# A minibinder against an LpxI family protein

An aspartate stands out at this site on an LpxI family protein from a Phycisphaerales bacterium: a charged residue on a helix that otherwise offers the binder a largely hydrophobic face. All structures and binding effects here are computed, and experiments might show something different.

Target sequence: MSTRLRHDRRDATVLAAIADELQKSGVTLIDSTTHIPEHIAGVGVLGNVQPSQMQSADIEFGWPLLSQNVAMHIGQCIAVREGDVLAVEAIEGTAALIERAGSLCKKTGWTLLKTAADDHDMRADVPSIGTETIKQVAAAGCRCIAVGTGRVILLDAPKVIAAANDAGVALVGV

Starting binder, 79 residues: KVVEFNMRYYKIGGRKHKQINLVVEDFSPEEIRSVVDIFARAFKLRLLEESPDGRAYAFLDEDGDPVNINVFDKKDLPQ

Computed backbone of the complex, before any changes:
């Protein structure tokens, strides 16, 4: 759930220090009144493709469902579109889930969500996505991928981001 | 030179999320990275990922909460 927030008092202090440091290099920091549309600034957007309003809503819809599934150790991944769950990963793995979601959804623009449980031992198993995953989702009609920040590793992050940009896929860290 | 900024705060799936938007005009890639580095050091952020064009950055703060920095050219923003 998104809430309207105000500046943290600690943030104000940090911003003042930033302003002082930038001024040493001749750069003036200004608190902007310029409106930046929500879909342009998108929450956690890692590349240059912004999620649509539908895709942003699908992340909000699906993330609590995904969080419960990973806590129950069902799977790490779900596919959603227009407020409907298209497919839920169990033991078959992410690649099989992507293929199934693509066959069940005849429209493009669906969203893939992937994370791991909060208590997942990252030393033992590190959930990841690579450039091959980006290519697979795009071919299956997916146009947005949301990953749990600190729970899913992008291998290799610059190449994964570039692949998402090239494929027109929004890549979001939650 | 001028950098405009705003900050947006969200709670998604129970995680706090901070988004820092920077608006620049006629900055070089090196100047943009310098500004981002100053923000990252001051907020004590650990870099996870950055975009190839140097305009989107994913960090974690000291609490492990996501903080993203996005950089926009003023001329590219809608009227």
């Amino acid at each position: 759930m998104s809430t309207r927030l105000r500046h943290d008092r600690r943030d104000a202090t940090v911003l003042a220090a930033i302003a002082d440091e930038l001024q040493k290099s001749g750069v003036t920091l200004i608190d902007s009144t310029t409106h930046i549309p929500e879909h342009i600034a998108g929450v956690g957007v890692l590349g240059n493709v912004q999620p649509s309003q539908m895709q942003s809503a699908d992340i909000e819809f699906g993330w609590p469902l995904l969080s419960q599934n990973v806590a129950m150790h069902i799977g790490q991944c779900i596919a959603v579109r227009e407020g409907d769950v298209l497919a839920v990963e169990a033991i078959e793995g992410t690649a099989a889930l992507i293929e199934r979601a693509g066959s069940l959804c005849k429209k493009t623009g669906w969203t893939l969500l992937k994370t791991a449980a909060d208590d997942h031992d990252m030393r033992a198993d590190v959930p990841s996505i690579g450039t091959e995953t980006i290519k697979q989702v795009a071919a299956a009609g997916c146009r947005c991928i949301a990953v749990g920040t600190g729970r899913v590793i992008l291998l290799d992050a610059p190449k994964v981001i570039a692949a998402a940009n090239d494929a027109g896929v929004a890549l979001v860290g939650v | 030179k001028v950098v405009e900024f705003n900050m947006r705060y969200y709670k998604i799936g129970g995680r706090k999320h901070k988004q820092i938007n920077l608006v620049v005009e006629d900055f070089s890639p090196e100047e943009i990275r310098s500004v981002v580095d100053i923000f990252a050091r001051a907020f004590k952020l650990r870099l996870l990922e950055e975009s190839p064009d140097g305009r989107a950055y994913a960090f974690l703060d000291e609490d492990g909460d996501p903080v993203n920095i996005n950089v926009f050219d003023k001329k590219d923003l809608p009227q």

The aspartate, target Asp11, forms a hydrogen bond with binder Tyr9 and a salt bridge with binder Lys18. The binder's first strand pairs with the target backbone from Gly26 to Ser32, while its helix covers target Leu15, Ile18 and Leu22. Each candidate mutates the running best, initially the starting binder, and is compared with it.

## Tyr10 to Phe

Tyr10 to Phe leaves predicted binding unchanged. Either ring rests against target Val43, so the hydroxyl seems dispensable here. Binder Gln19 gains a hydrogen bond to the backbone of target Gly44, but the mutation is not kept.

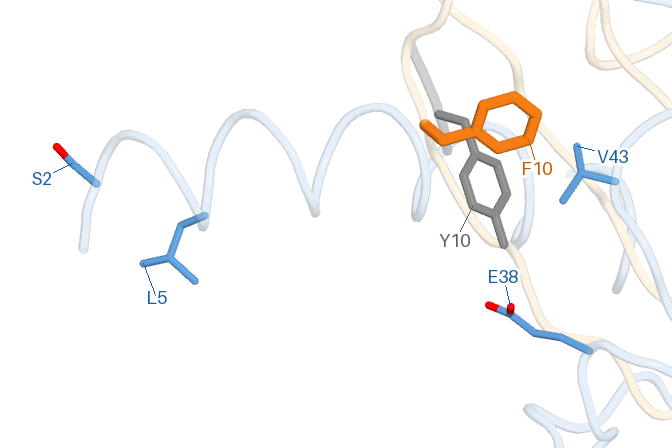
Tyr10 to Phe near target Glu38 and Val43, with the old side chain gray, the new one orange and target residues blue. Here and below, any dashes link polar atoms that lie close in one sampled model; the text follows the consensus of the predictions, so the two can differ.

## Tyr9 to Phe

Tyr9 to Phe is predicted to impair binding. On the first strand, tyrosine touches target Leu5 and His7 and hydrogen-bonds to Asp11. Phenylalanine meets Leu5 and Arg6 in a shifted pose. Having no hydroxyl, it cannot bond to the carboxylate, which probably explains the loss.

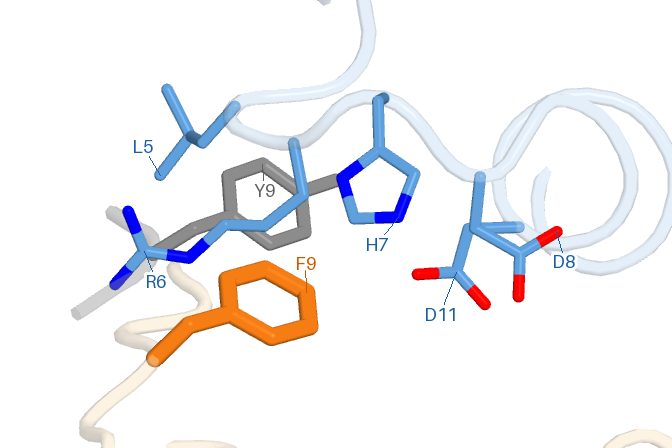
Tyr9 to Phe with target Leu5, Arg6, His7 and Asp11.

## Val23 to Trp

Val23 to Trp gives a poorer predicted binder. The second-strand valine only grazes target Ile36. Tryptophan reaches target His35 and Ile40, but the pose moves and binder Pro78 loses Ile40, suggesting that the bulky ring is awkward to accommodate.

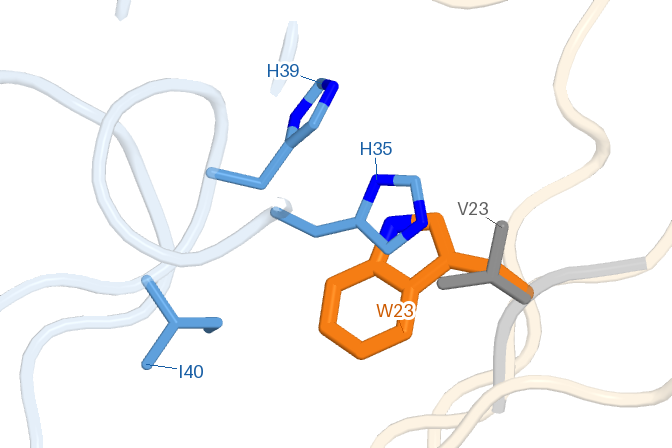
Val23 to Trp with target His35, His39 and Ile40.

## Glu4 to Lys, Tyr10 to His, Phe39 to Tyr

With Glu4 to Lys, Tyr10 to His and Phe39 to Tyr, predicted binding is reduced. Lys4 lies against target Ile30, giving up the glutamate's hydrogen bonds to Ser32 and Thr34. His10 lets go of target Val43, and Tyr39 on the helix retains target Ile18 but loses Leu29. The pose shifts, and any of these losses could contribute.

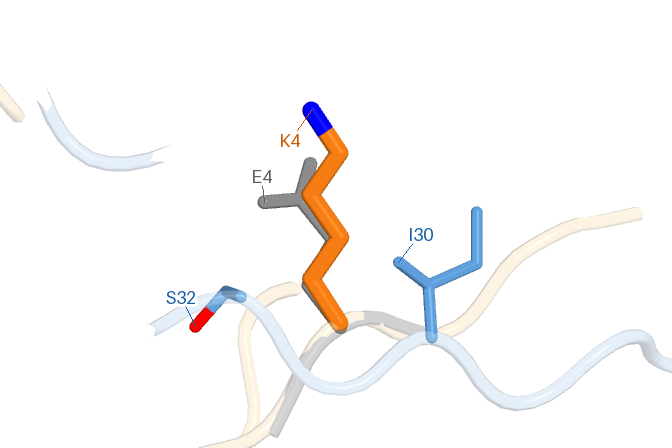
Glu4 to Lys with target Ile30 and Ser32.

## Arg8 to His, Gln19 to Glu, Ile38 to Leu

Arg8 to His, Gln19 to Glu and Ile38 to Leu make no appreciable difference to predicted binding. Position 8 trades a hydrogen bond to the backbone of target Ile36 for one to Arg4. Glu19 loses the bonds to the target backbone at Ala41 and Gly42, while Leu38 preserves the helix contacts with target Ile18, Glu21 and Leu22. The changes may offset one another, and none is kept.

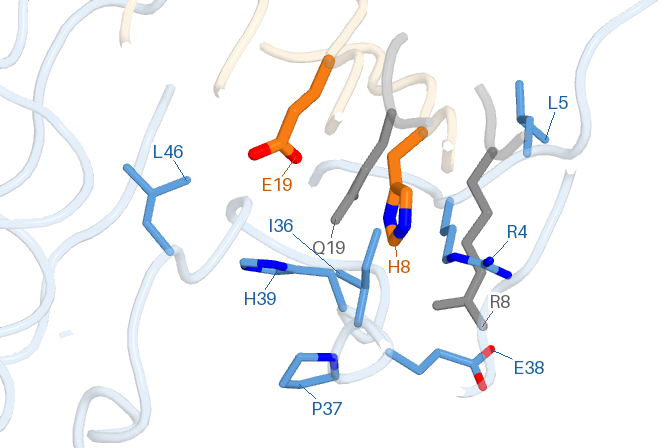
Arg8 to His and Gln19 to Glu near target Arg4, Ile36 and His39.

## Val3 to Ile, Glu4 to Ala, Leu60 to Gln

Combining Val3 to Ile, Glu4 to Ala and Leu60 to Gln brings a predicted loss. Ile3 maintains strand pairing and contact with target Val27 and Leu29. Ala4 cannot hydrogen-bond to target Ser32 or Thr34, and Gln60, on the fourth strand, leaves target Thr149. The pose moves, with positions 4 and 60 the likelier, though untested, causes.

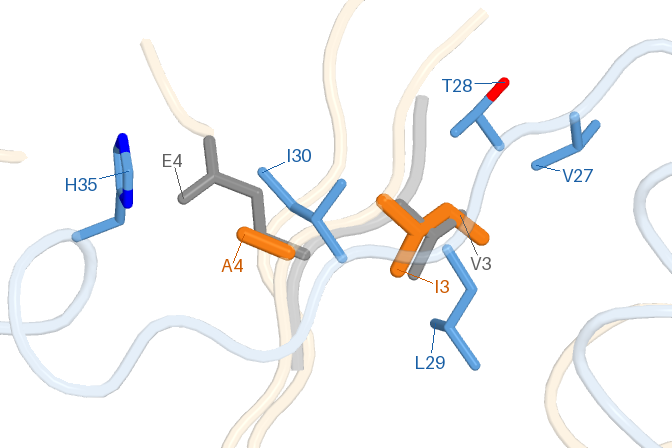
Val3 to Ile and Glu4 to Ala near target Val27, Leu29 and Ile30.

## Pro78 to Phe

After Pro78 to Phe, predicted binding is about the same. The tail proline sits against target Pro37 and Ile40, whereas phenylalanine merely brushes His35. These peripheral contacts appear to contribute little, and proline stays.

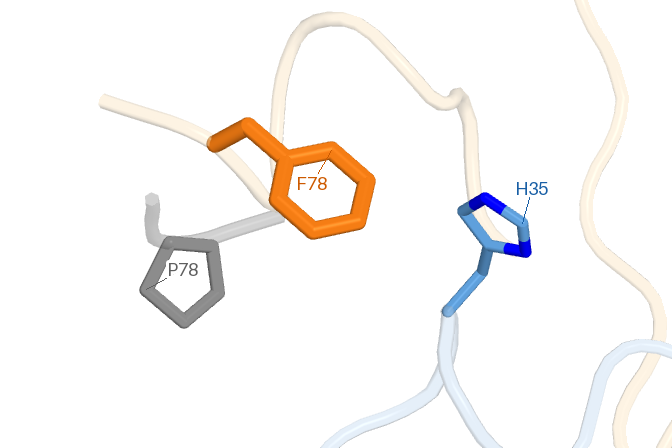
Pro78 to Phe with target His35.

## Phe5 to Leu, Asn21 to His, Asn68 to Asp

Phe5 to Leu, Asn21 to His and Asn68 to Asp are together predicted to impair binding. Leu5 keeps strand pairing and target Leu15 and Leu29, but lacks the ring's reach to Ile30 and Asp31. His21 still touches target Ile36, while Asp68 loses target Gly44, and the pose shifts. Thinner packing at position 5 is one possible cause.

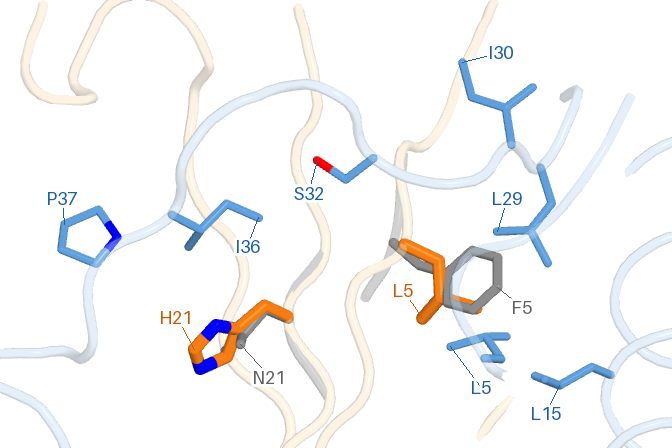
Phe5 to Leu and Asn21 to His near target Leu15, Leu29 and Ile36.

## Glu4 to Gln, His17 to Asn, Glu49 to Lys

Predicted binding is essentially unchanged by Glu4 to Gln, His17 to Asn and Glu49 to Lys. Gln4 retains the hydrogen bond to target Thr34, suggesting a neutral amide can serve. Asn17 loses target Val43 and Val174, and Lys49 exchanges target Leu154 for Val43. In the shifted pose, binder Tyr10 and Ile12 find target Pro158 and Ile161, perhaps compensating. The running best stands.

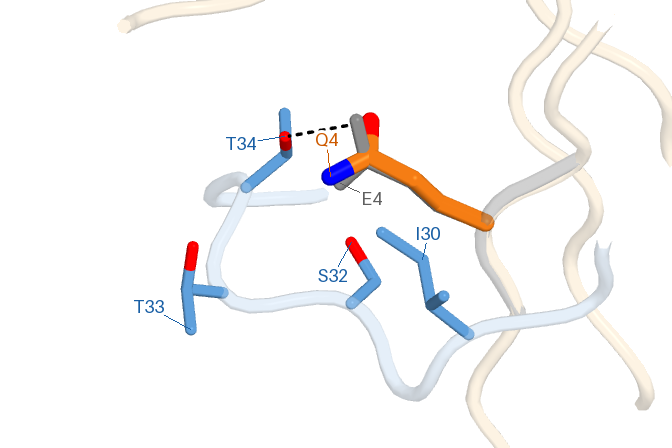
Glu4 to Gln with target Ile30, Ser32 and Thr34.

## Val3 to Tyr, Ile12 to Val, Pro52 to Trp

Val3 to Tyr, Ile12 to Val and Pro52 to Trp cause a large predicted loss. The original residues meet target Val27 and Leu29 (Val3), Val43, Glu60 and Val174 (Ile12), and Ile161 and Ala162 (Pro52). The candidate cannot be placed reliably, so its contacts are unknown. Crowding by either large ring is plausible, as is lost reach at position 12.

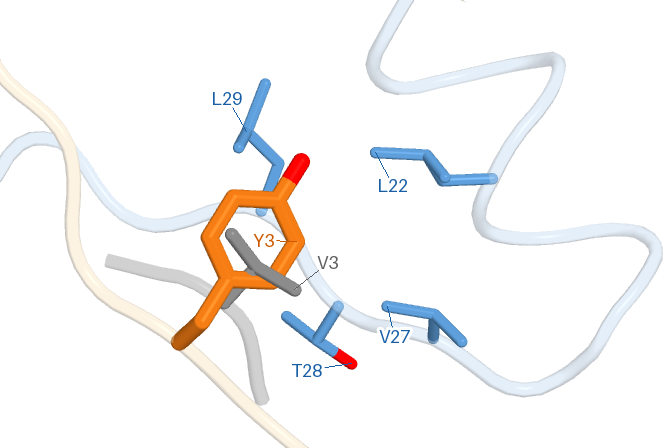
Val3 to Tyr laid onto the earlier pose, near target Leu22, Val27 and Leu29.

## Val2 to Glu, Phe5 to Tyr, Ile38 to Thr

Val2 to Glu, Phe5 to Tyr and Ile38 to Thr give a better predicted binder. Glu2 still touches target Ile30, Tyr5 preserves the phenylalanine's contacts, and Thr38 keeps target Glu21 and Leu22 but loses Ile18. Elsewhere, binder Gln19 bonds to the backbone of target Gly44, and binder Leu77 meets target Ile36. These small differences do not clearly explain the gain. All three mutations enter the running best.

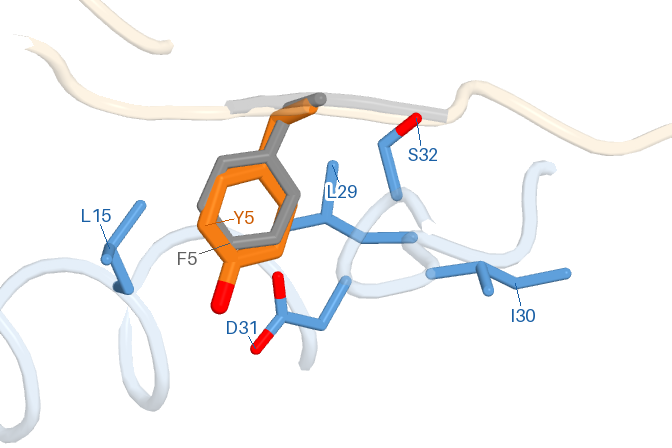
Phe5 to Tyr with target Leu15, Leu29, Ile30 and Asp31.

## Ile12 to Leu

Ile12 to Leu produces a large predicted gain. At the end of the first strand, isoleucine in the running best touches target Val43 and Val174. Leucine keeps Val174 and trades Val43 for Ser2 and Glu60, while binder Leu77 loses target Ile36. Leucine branches farther from the backbone, which may fit this spot better at the same size. It is carried forward.

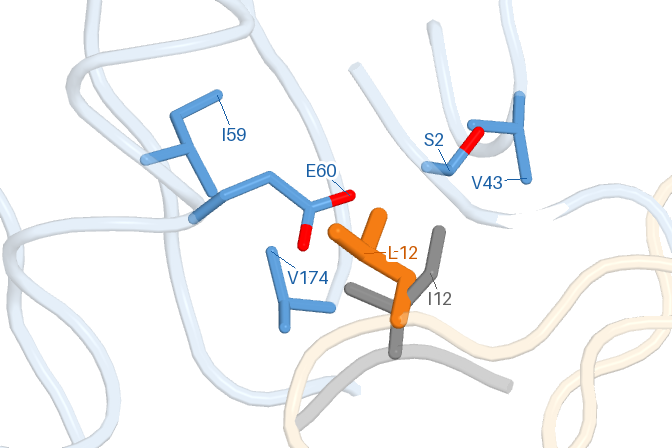
Ile12 to Leu with target Ser2, Val43, Glu60 and Val174.

## Glu50 to Phe

With Glu50 to Phe, predicted binding is sharply reduced. Both third-strand side chains only skim target Pro158 and Ile161, so the contacts offer no explanation.

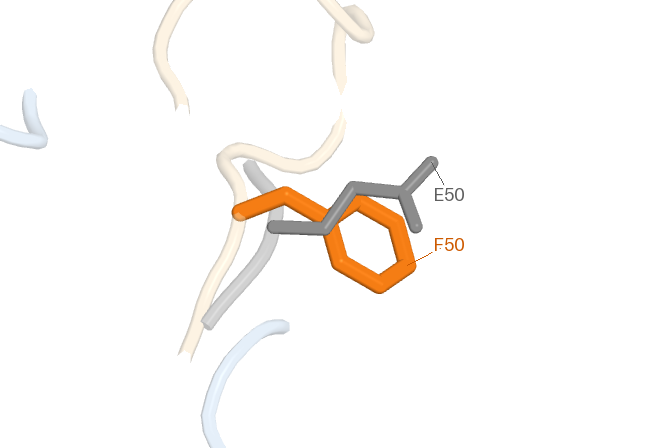
Glu50 to Phe, with no target residue close enough to be drawn.

## Met7 to Leu, Gly13 to Trp, Lys74 to Thr

Met7 to Leu, Gly13 to Trp and Lys74 to Thr yield a much poorer predicted binder. Leu7 adds target Leu15 to its Asp11 contact, Trp13 presses on target Val174, and Thr74 drops a faint contact with target Thr34. As the pose shifts, binder Leu12 loses target Glu60, and binder Arg15 loses its hydrogen bonds to the target backbone at Thr149 and Val174. Replacing a flexible loop glycine could disturb these neighbors, though that mutation is not isolated.

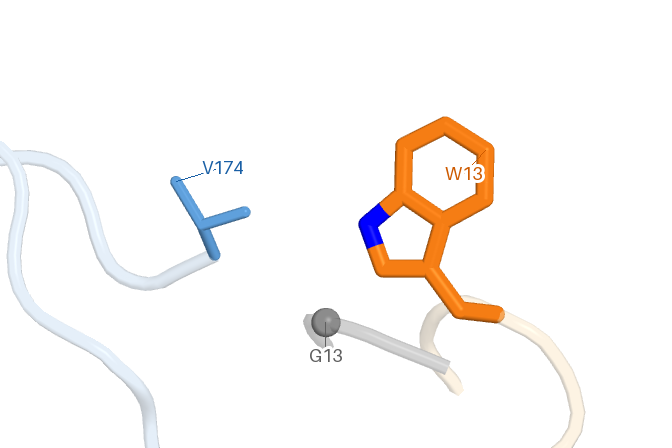
Gly13 to Trp with target Val174.

## Glu49 to Arg

Glu49 to Arg is predicted to impair binding severely. Glutamate lies against target Leu154 and Ala157, but arginine finds no stable partner. The pose moves, and binder Leu12 and Arg15 lose the same contacts as in the previous candidate. Lysine was tolerated here alongside other mutations in an earlier design, so charge reversal alone is a doubtful explanation.

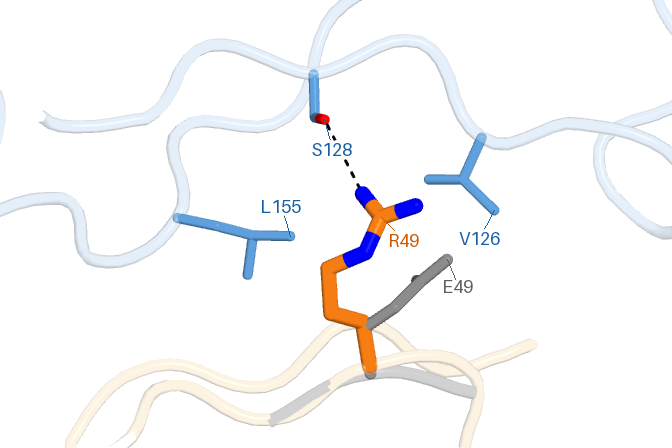
Glu49 to Arg near target Val126, Ser128 and Leu155.

## Lys1 to Glu, Glu4 to Asp, Phe72 to Tyr

Lys1 to Glu, Glu4 to Asp and Phe72 to Tyr lead to a predicted loss. Glu1 keeps backbone pairing with target Thr28 but not Gly26. Asp4 retains the charge yet loses the hydrogen bonds to target Ser32 and Thr34, probably because it is shorter. Tyr72 exchanges contact with target Ile36 for a bond to the Ile40 backbone. Their separate effects are unresolved.

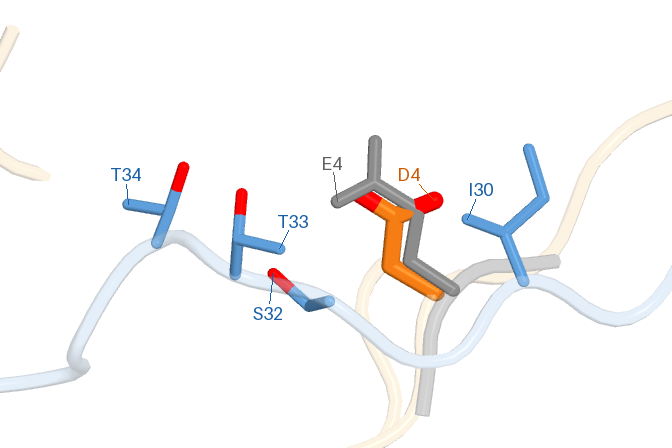
Glu4 to Asp with target Ile30, Ser32 and Thr34.

## The final design

The best design overall carries Val2 to Glu, Phe5 to Tyr, Ile12 to Leu and Ile38 to Thr. Its interface is modelled with confidence, and its predicted binding is greatly improved over the start.

Final sequence: KEVEYNMRYYKLGGRKHKQINLVVEDFSPEEIRSVVDTFARAFKLRLLEESPDGRAYAFLDEDGDPVNINVFDKKDLPQ

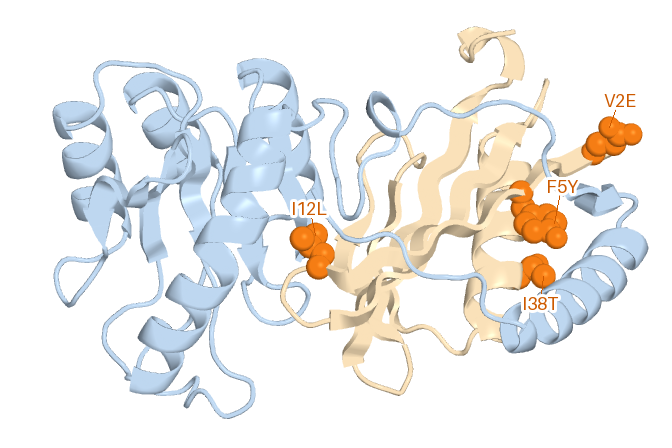
The final complex, with the target pale blue, the binder pale orange and side chains that differ from the start as orange spheres.

## What this target wants

The predictions favor a binder whose first strand pairs with target Gly26 to Ser32, with hydrophobic helix residues such as Phe39 and Phe43 covering target Leu15 and Ile18. The clearest preferences, from single mutations, are Tyr9 with its hydroxyl on target Asp11, and Leu12 against target Glu60 and Val174. Binder Lys18 also holds Asp11, and binder Arg15 holds the nearby backbone at Val174, though neither is varied.

Combined mutations more tentatively favor a compact aliphatic residue at binder position 3, an aromatic ring at 5, and a side chain at 4 that can hydrogen-bond to target Thr34, such as glutamate or glutamine. The predictions disfavor Phe9, Trp23, Arg49 and Phe50 in the binder, and suggest caution with large rings at positions 3, 13 and 52.